Our target is an HTH arsR-type domain-containing protein: MVSDPLLLYKALSEETRLKSLLLMQQQGELCVCDLMNALNLSQPKVSRHLAELRKHGLVLDDRRGKWVYYRINPHLEGWVQQILKITLEHNFSVIKKEVSAINSMSCSNDD

We start from this antibody Fv, numbered sequentially along each chain: VH: QVQLVQSGAEVKKPGASVKVSCKAFGYTFTDYTIHWVRQAPGQGLEWVGWIDPSNGDTNYAQKFQGRVTMTRDTSISTAYMELSRLRSDDTAVYYCARSIRPNRPLQIWGQGTMVTVSS VL: DIQMTQSPSSVSASVGDRVTIACRASESYSNNLNWYQQRPGKAPQLLIYAAVFLHSGVPSRFSGSGSGTDFTLTINSLQPEDFATYYCQQSYRRGYTFGGGTKLEIK

Structure prediction before any mutation:
Amino acid sequence: MVSDPLLLYKALSEETRLKSLLLMQQQGELCVCDLMNALNLSQPKVSRHLAELRKHGLVLDDRRGKWVYYRINPHLEGWVQQILKITLEHNFSVIKKEVSAINSMSCSNDD
Amino acid sequence: QVQLVQSGAEVKKPGASVKVSCKAFGYTFTDYTIHWVRQAPGQGLEWVGWIDPSNGDTNYAQKFQGRVTMTRDTSISTAYMELSRLRSDDTAVYYCARSIRPNRPLQIWGQGTMVTVSS
Amino acid sequence: DIQMTQSPSSVSASVGDRVTIACRASESYSNNLNWYQQRPGKAPQLLIYAAVFLHSGVPSRFSGSGSGTDFTLTINSLQPEDFATYYCQQSYRRGYTFGGGTKLEIK
């Protein structure tokens, strides 16, 4: 569980991880394929960054069928939760393109 | 053409159950979430719950817990909503609607099914 | 549980007017707020998603704004076909909550 501000800001100071957290904050939860499509990145790259976020307790994962879904950890300290909320509220433009991409594509569950 | 087609109108007595169907056309049924939303005459929209057709997972609004059951038959691309122990205030149009994921917009709507509960 | 409050409950306006409809959430969770239009006797239709994006085919006279708990739907240059009821809806982890609706009557 991250509680050291320096570790938190280091985790956030990477574009893929920052956008992933803001997208999860905006959408509630996302699967790996949503992030692959939105960020135009390979599954290994997305999974590596999500693993880093999970390692610090910033996100939780939940497997549903063949896909893993990620969401902001609801047990984060209040100040950490507020940083993510305020960042999204004032900086939506950072992920505006990605939000549009996520809402235009689905992830297949049949394969 | 993507569409959702619902079963016809139902008239029921208090205490009975009703089962409404929603058949999907023009897309892979198991890739999307199906929601149920109702609207009493002259009233607003009320979310009842959703089902994930791929695995049968459901999430119901607290008001309907214990009275609603959502199921699906993937072989015929059809979702069902069953509401039991009907009361007169369950009289409403029941819509099915599709979203890409839970927590996403309801982009495709069925035509609605009128359920009337009267003595 | 998030509660959604819409105001006003009804409004009358003339063709060409600018109309603003407000929606307030009881808590801030995300900007995942949607707007729907429902014409009499029809199923609802999506207008705006993620607070600010027009759904495909929606006229540009519609716009959405807001963040946190306070959201607004604006119709610029009102047209006769805009006679309808408008609902906001917030997606939340366990489900969906609709506002009570705003009925728009055209004079």
């Amino acid at each position: 569980m991250v509680s050291d501000p320096l570790l938190l800001y280091k985790a956030l100071s990477e574009e893929t991880r920052l956008k992933s957290l803001l997208l999860m904050q905006q959408q509630g939860e996302l699967c790996v394929c949503d992030l692959m499509n939105a960020l135009n990145l390979s599954q290994p790259k997305v999974s590596r960054h999500l693993a880093e976020l999970r390692k610090h307790g910033l996100v939780l994962d939940d497997r549903r069928g063949k896909w893993v879904y990620y969401r902001i950890n609801p047990h984060l300290e209040g100040w950490v939760q507020q940083i993510l909320k305020i960042t999204l509220e004032h900086n939506f433009s950072v992920i505006k393109k990605e939000v549009s991409a996520i809402n235009s594509m689905s992830c297949s569950n049949d394969d | 053409q993507v569409q959702l087609v619902q079963s016809g109108a139902e008239v029921k007595k208090p205490g009975a159950s009703v089962k409404v169907s929603c058949k999907a056309f023009g897309y892979t049924f198991t890739d999307y979430t199906i929601h149920w939303v109702r609207q009493a005459p002259g009233q607003g929209l009320e979310w009842v719950g959703w089902i994930d057709p791929s695995n049968g997972d459901t999430n119901y609004a607290q008001k309907f817990q214990g009275r609603v059951t959502m199921t699906r038959d993937t072989s015929i691309s059809t979702a069902y909503m069953e509401l039991s122990r009907l009361r007169s205030d369950d009289t409403a149009v029941y819509y099915c609607a599709r979203s890409i994921r839970p927590n996403r917009p309801l982009q495709i709507w069925g035509q609605g099914t009128m359920v009337t509960v009267s003595s | 549980d998030i509660q959604m409050t819409q105001s006003p409950s009804s409004v009358s306006a003339s063709v060409g007017d600018r109309v603003t409809i407000a929606c307030r959430a009881s808590e801030s969770y995300s900007n995942n707020l949607n707007w729907y239009q429902q014409r009499p006797g029809k199923a609802p239709q999506l207008l705006i998603y993620a607070a600010v994006f027009l759904h495909s085919g929606v006229p540009s006279r519609f716009s959405g704004s807001g963040s946190g708990t306070d959201f607004t739907l604006t119709i610029n240059s009102l047209q006769p076909e805009d006679f309808a009821t408008y609902y906001c809806q917030q997606s939340y982890r366990r489900g969906y909550t609709f506002g009570g609706g705003t009925k728009l009557e055209i004079k």

The structures here are modelled, so take every effect on binding as a prediction, not a measurement.

## Mutant 1

We begin with L:F53S in CDR-L2; H: and L: mark the antibody's heavy and light chains, and target residues go unprefixed. L:Phe53 rests against the target's helical residues Phe92, Lys96, Val99 and Ser100. Compared with the reference, our best design so far, this mutant loses predicted affinity. It cannot be placed reliably, but serine is probably too small and polar for this patch.

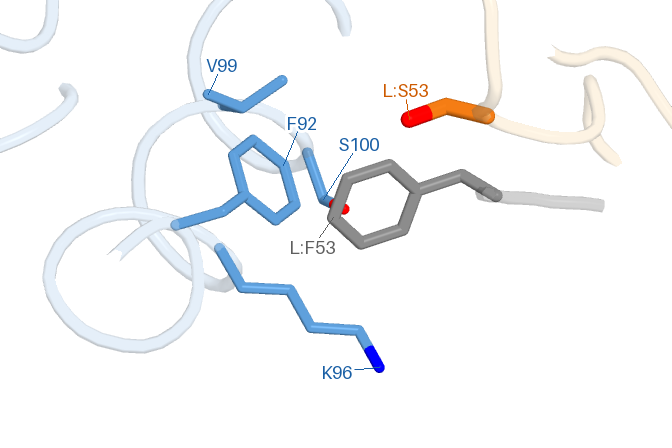
L:F53S beside Phe92, Lys96, Val99 and Ser100, with the old side chain gray, the new one orange and target residues blue. Throughout, dashed lines are the polar contacts of just the one model drawn; a bond that most other predictions lack is treated as absent in the text.

## Mutant 2

Next comes H:I100W + H:R101V in CDR-H3. The isoleucine touches Asn103, Met105 and Ser106, and the arginine leans on Tyr69. This binder is a far weaker predicted hit than the reference. No dependable arrangement emerges; tryptophan may crowd the site, though either mutation could be responsible.

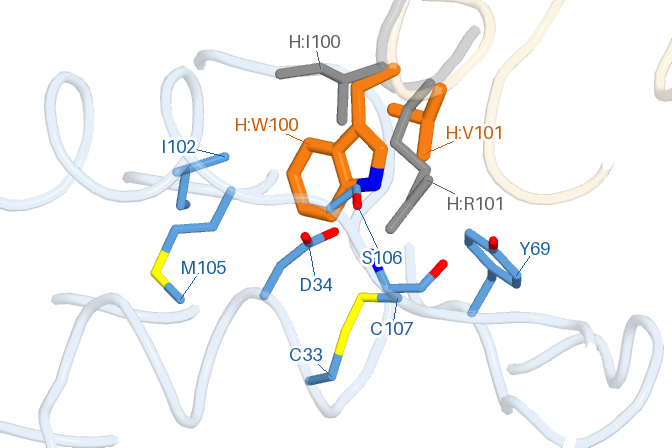
H:I100W + H:R101V laid onto the reference pose, near Tyr69, Met105 and Ser106.

## Mutant 3

Now consider H:D31W + L:S28E + L:Y29T. In CDR-H1, H:Asp31 touches Ser108 and hydrogen-bonds to the Asn109 backbone. In CDR-L1, the backbones of L:Ser28 and L:Tyr29 bond to Lys85 and Gln25, respectively. Introduced into the reference, the trio produces a large loss in computed binding. Without a trustworthy structure, the cause stays open.

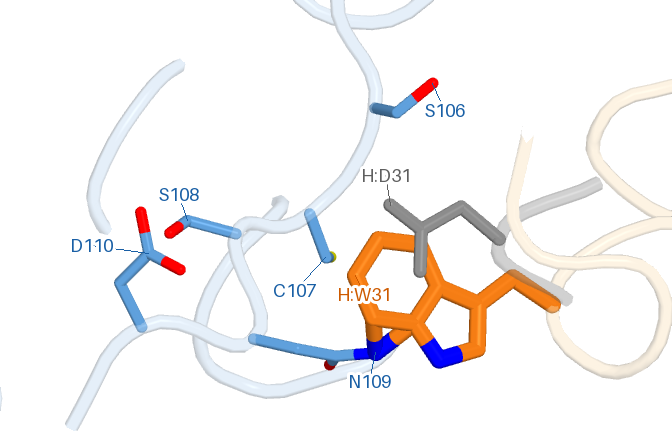
H:D31W beside the target stretch from Ser106 to Asp110.

## Mutant 4

Take H:D52S + H:R101M + H:R104N. H:Asp52, in CDR-H2, has no steady partner. H:Arg101 touches Tyr69, while H:Arg104 bonds to Gln27 and forms a salt bridge with Asp34. Against the reference, predicted affinity falls sharply. The new contacts are uncertain, but removing both positive charges plausibly leaves Asp34 unpaired.

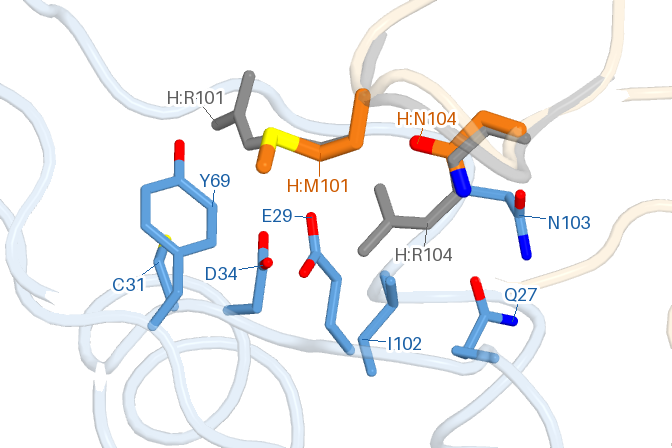
H:R101M + H:R104N laid onto the reference pose, near Gln27, Asp34 and Tyr69.

## Mutant 5

H:Y32H replaces a CDR-H1 tyrosine that lies against Ser106 and hydrogen-bonds to it. This is a stronger predicted hit, and it becomes the reference. Histidine only grazes Ser106, and H:Asp31 and H:Arg101 lose contacts. However, H:Ile100 now reaches Ser104, H:Arg104 reaches Ile102, and L:Ser30 reaches Gln27. The smaller ring may let the other loops settle closer.

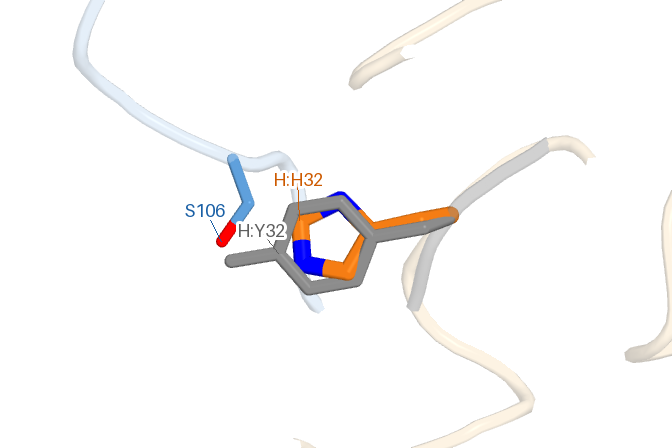
H:Y32H beside Ser106, with the previous binder laid onto the new pose.

## Mutant 6

Here is H:I100L + L:R93G. The isoleucine lies along Ser104, Met105 and Ser106, and the CDR-L3 arginine sits near the like-charged Arg71. Added to the reference, the pair produces a loss in modelled binding. Leucine meets Asn103 instead, glycine brushes Glu29, and several light-chain contacts disappear. Leucine's different branching may fit the target loop less well, though we cannot separate the two mutations.

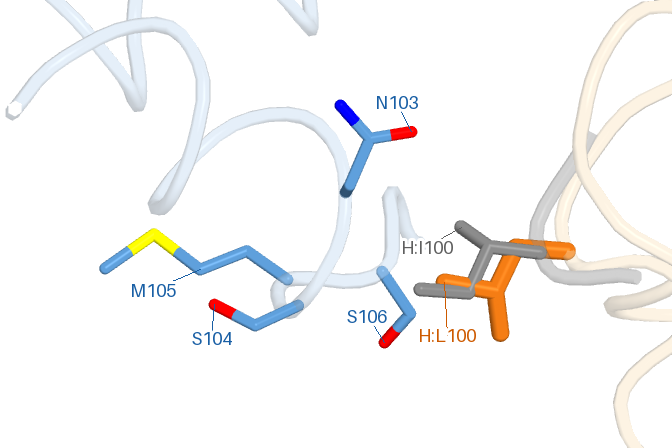
H:I100L beside Asn103, Ser104, Met105 and Ser106.

## Mutant 7

H:W50Y + H:I100V changes that same isoleucine and a CDR-H2 tryptophan that skims Arg64. Relative to the reference, the mutant shows lower predicted affinity. Tyrosine finds no steady partner, and valine hardly reaches Met105; elsewhere, contacts come and go. Valine's missing carbon may cost useful packing, but the tyrosine could contribute too.

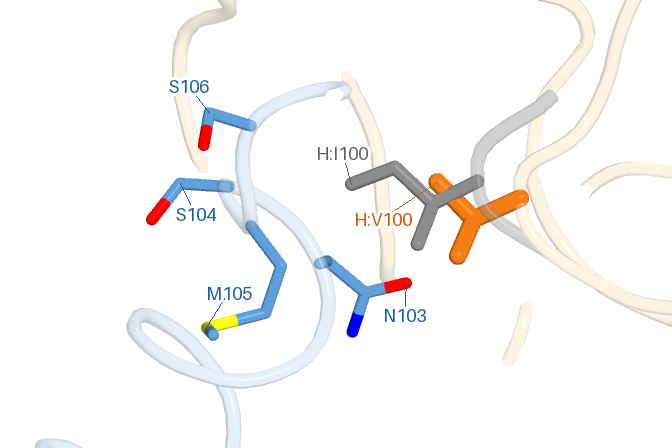
H:I100V with the target segment from Asn103 to Ser106.

## Mutant 8

Now try H:D52N + L:F53L + L:R94D. H:Asp52 grazes Lys66 and Trp67, and L:Phe53 covers Phe92, Lys96 and Val99. L:Arg94, in CDR-L3, touches Tyr69 and pairs with Glu29 and Asp62, but lies near Arg64. The result is a stronger predicted hit, and we carry all three forward.

Leucine still meets Lys96 and Val99, aspartate lightly touches Arg64, and asparagine has no lasting contact. L:Tyr29 also gains a hydrogen bond to Glu29. Relieving repulsion near Arg64 while keeping hydrophobic cover could explain the gain, but the credit belongs to the set.

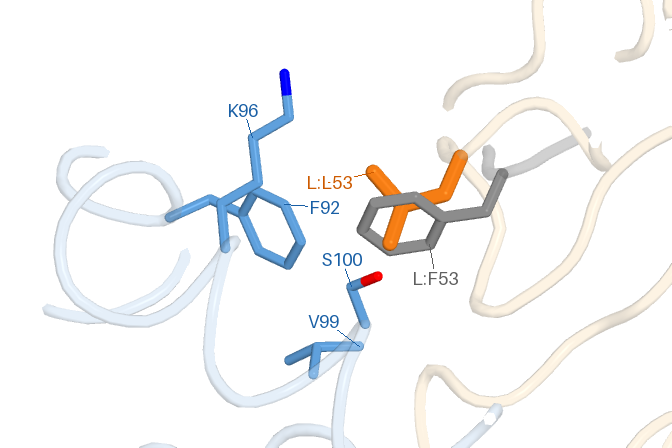
L:F53L against Phe92, Lys96, Val99 and Ser100.

## Mutant 9

Consider H:D31N + L:Y29A + L:L53Y. H:Asp31 skims Ser106, L:Tyr29 rests on Gly28 and bonds to Glu29, and L:Leu53 covers Lys96 and Val99. Placed in the reference, these mutations produce a steep loss in predicted binding. No convincing complex forms. Alanine cannot replace the tyrosine's side-chain contacts, and a hydroxyl at L:53 may suit the patch poorly.

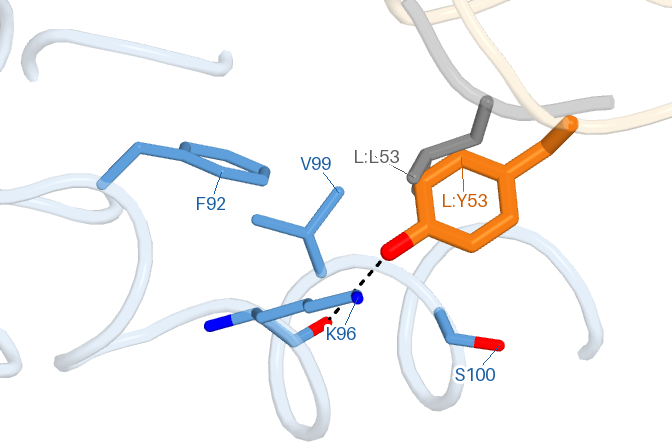
L:L53Y against Phe92, Lys96, Val99 and Ser100.

## Mutant 10

Next is H:Q107E + L:A50L + L:D94I. In CDR-H3, H:Gln107 bonds to the Asn103 backbone. In CDR-L2, the L:Ala50 backbone bonds to Gln26, while L:Asp94 brushes Arg64. Compared with the reference, computed affinity is far lower, and the geometry is unresolved. Altered charges or extra bulk at L:50 could each be the cause.

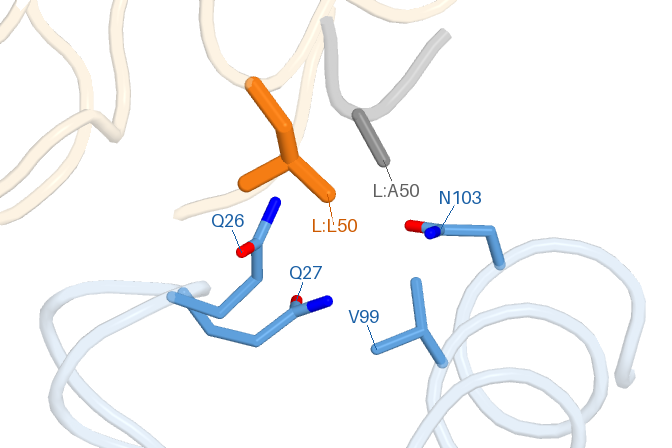
L:A50L among Gln26, Gln27, Val99 and Asn103.

## Mutant 11

L:A50K changes only that alanine, whose backbone bonds to Gln26. The binder is a far weaker predicted hit than the reference. Again we have no reliable placement, but this time one mutation is responsible. The likely reading, consistent with the leucine mutant, is that this position has little room.

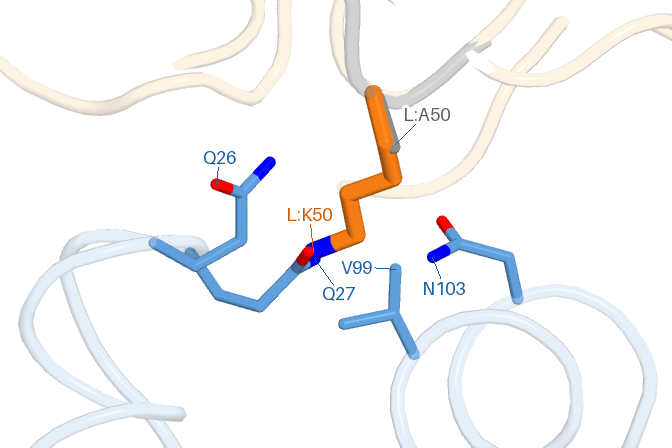
L:A50K laid onto the reference pose, among Gln26, Gln27, Val99 and Asn103.

## Mutant 12

H:N52D + H:N55D changes two CDR-H2 asparagines, neither in steady contact with the target. Introduced into the reference, the pair produces a gain in predicted binding, and we keep both. The restored H:Asp52 forms a salt bridge with Lys66, H:Asp55 grazes that lysine, and H:Ser54 now hydrogen-bonds to it. A more acidic loop probably suits this positive side chain.

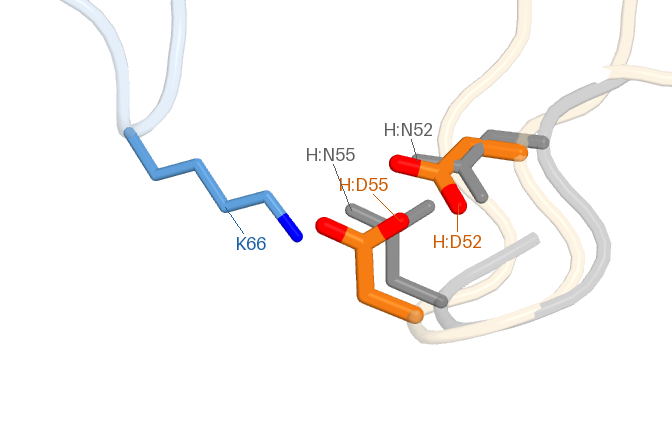
H:N52D + H:N55D beside Lys66.

## Mutant 13

Now take L:N32K in CDR-L1. The asparagine shares a backbone hydrogen bond with Gln26, and both touches and bonds to Gln27. Against the reference, the mutant shows a large loss of predicted affinity. Lysine still meets both glutamines, though its bond to Gln27 moves to the backbone. The side-chain bond from L:Asn31 to Gln26 and the bridge from H:Asp52 to Lys66 vanish, suggesting that the longer residue shifts the wider interface.

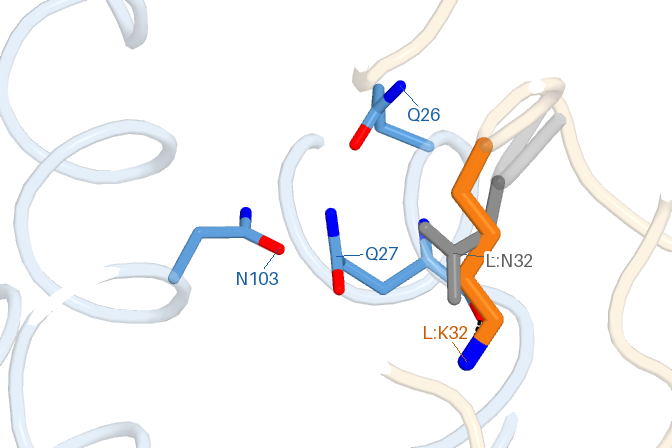
L:N32K near Gln26, Gln27 and Asn103.

## Mutant 14

Here we have H:S54T + L:Y49W + L:R93K. H:Ser54 bonds to Lys66, the framework residue L:Tyr49 rests on Asn103, and L:Arg93 sits near Arg64. This is a much weaker predicted hit than the reference. Tryptophan spreads onto Val99 and Ser100, but threonine loses the Lys66 bond, and lysine only skims Glu29 and Arg64. Contacts with Ser106 and Gln26 also drop away, so added bulk may displace neighbouring loops.

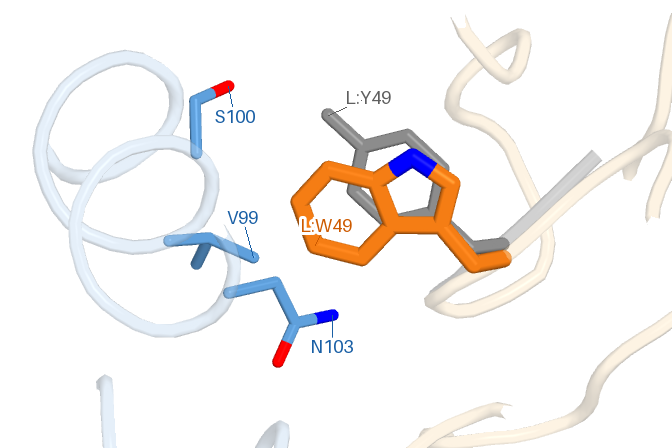
L:Y49W beside Val99, Ser100 and Asn103.

## Mutant 15

Consider H:R101K + H:R104K + L:Y49W. Both arginines pair with Asp34. H:Arg101 also touches Cys107, H:Arg104 lies against Ile102 and Asn103, and L:Tyr49 meets Asn103. In the reference, these mutations produce a large loss in modelled binding, with no credible pose. Lysine keeps the charge but may miss arginine's hydrogen-bonding geometry, although the tryptophan is also a suspect.

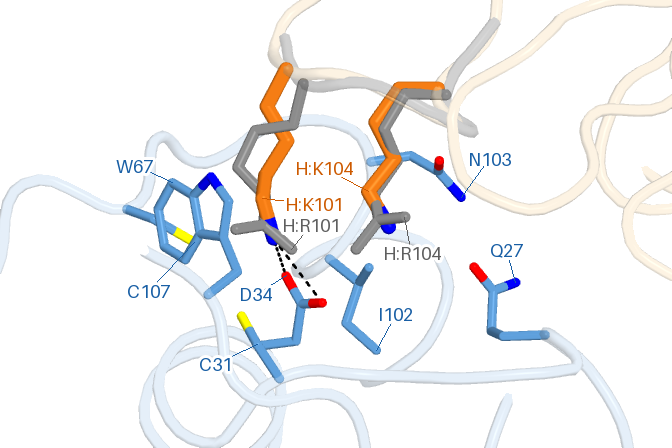
H:R101K + H:R104K near Asp34, Ile102, Asn103 and Cys107.

## What the predictions favor

Our best design is mutant 12, which differs from the start by H:Y32H + H:N55D + L:F53L + L:R94D. It is predicted to bind far better than the start, with moderate confidence in its interface.

Here is its sequence: VH: QVQLVQSGAEVKKPGASVKVSCKAFGYTFTDHTIHWVRQAPGQGLEWVGWIDPSDGDTNYAQKFQGRVTMTRDTSISTAYMELSRLRSDDTAVYYCARSIRPNRPLQIWGQGTMVTVSS VL: DIQMTQSPSSVSASVGDRVTIACRASESYSNNLNWYQQRPGKAPQLLIYAAVLLHSGVPSRFSGSGSGTDFTLTINSLQPEDFATYYCQQSYRDGYTFGGGTKLEIK

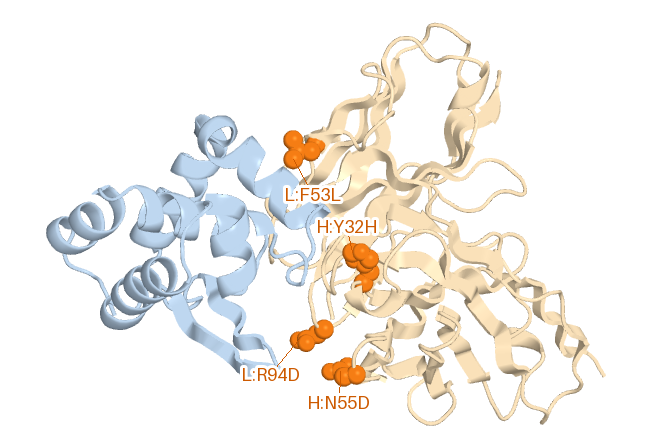
The final complex, with the target pale blue, the binder pale orange and side chains that differ from the start as orange spheres.

So what does this target want? The predictions favor matching charges: an acidic CDR-H2 facing Lys66, L:Asp94 paired with Arg64, and arginines at H:101 and H:104 around Asp34. They favor a hydrophobic residue such as leucine at L:53 over Phe92, Lys96 and Val99, and isoleucine at H:100 and histidine at H:32 near Ser106. Around Gln26 and Gln27, the hydrogen bonds come from compact residues: L:Asn31, L:Asn32 and the backbone of L:Ala50.

The clearest things to avoid, each tested alone, are serine at L:53 and lysine at L:32 or L:50. More tentatively, because these mutations come in groups, the predictions discourage tryptophan at L:49 and replacing L:Tyr29, H:Ile100 or the two CDR-H3 arginines.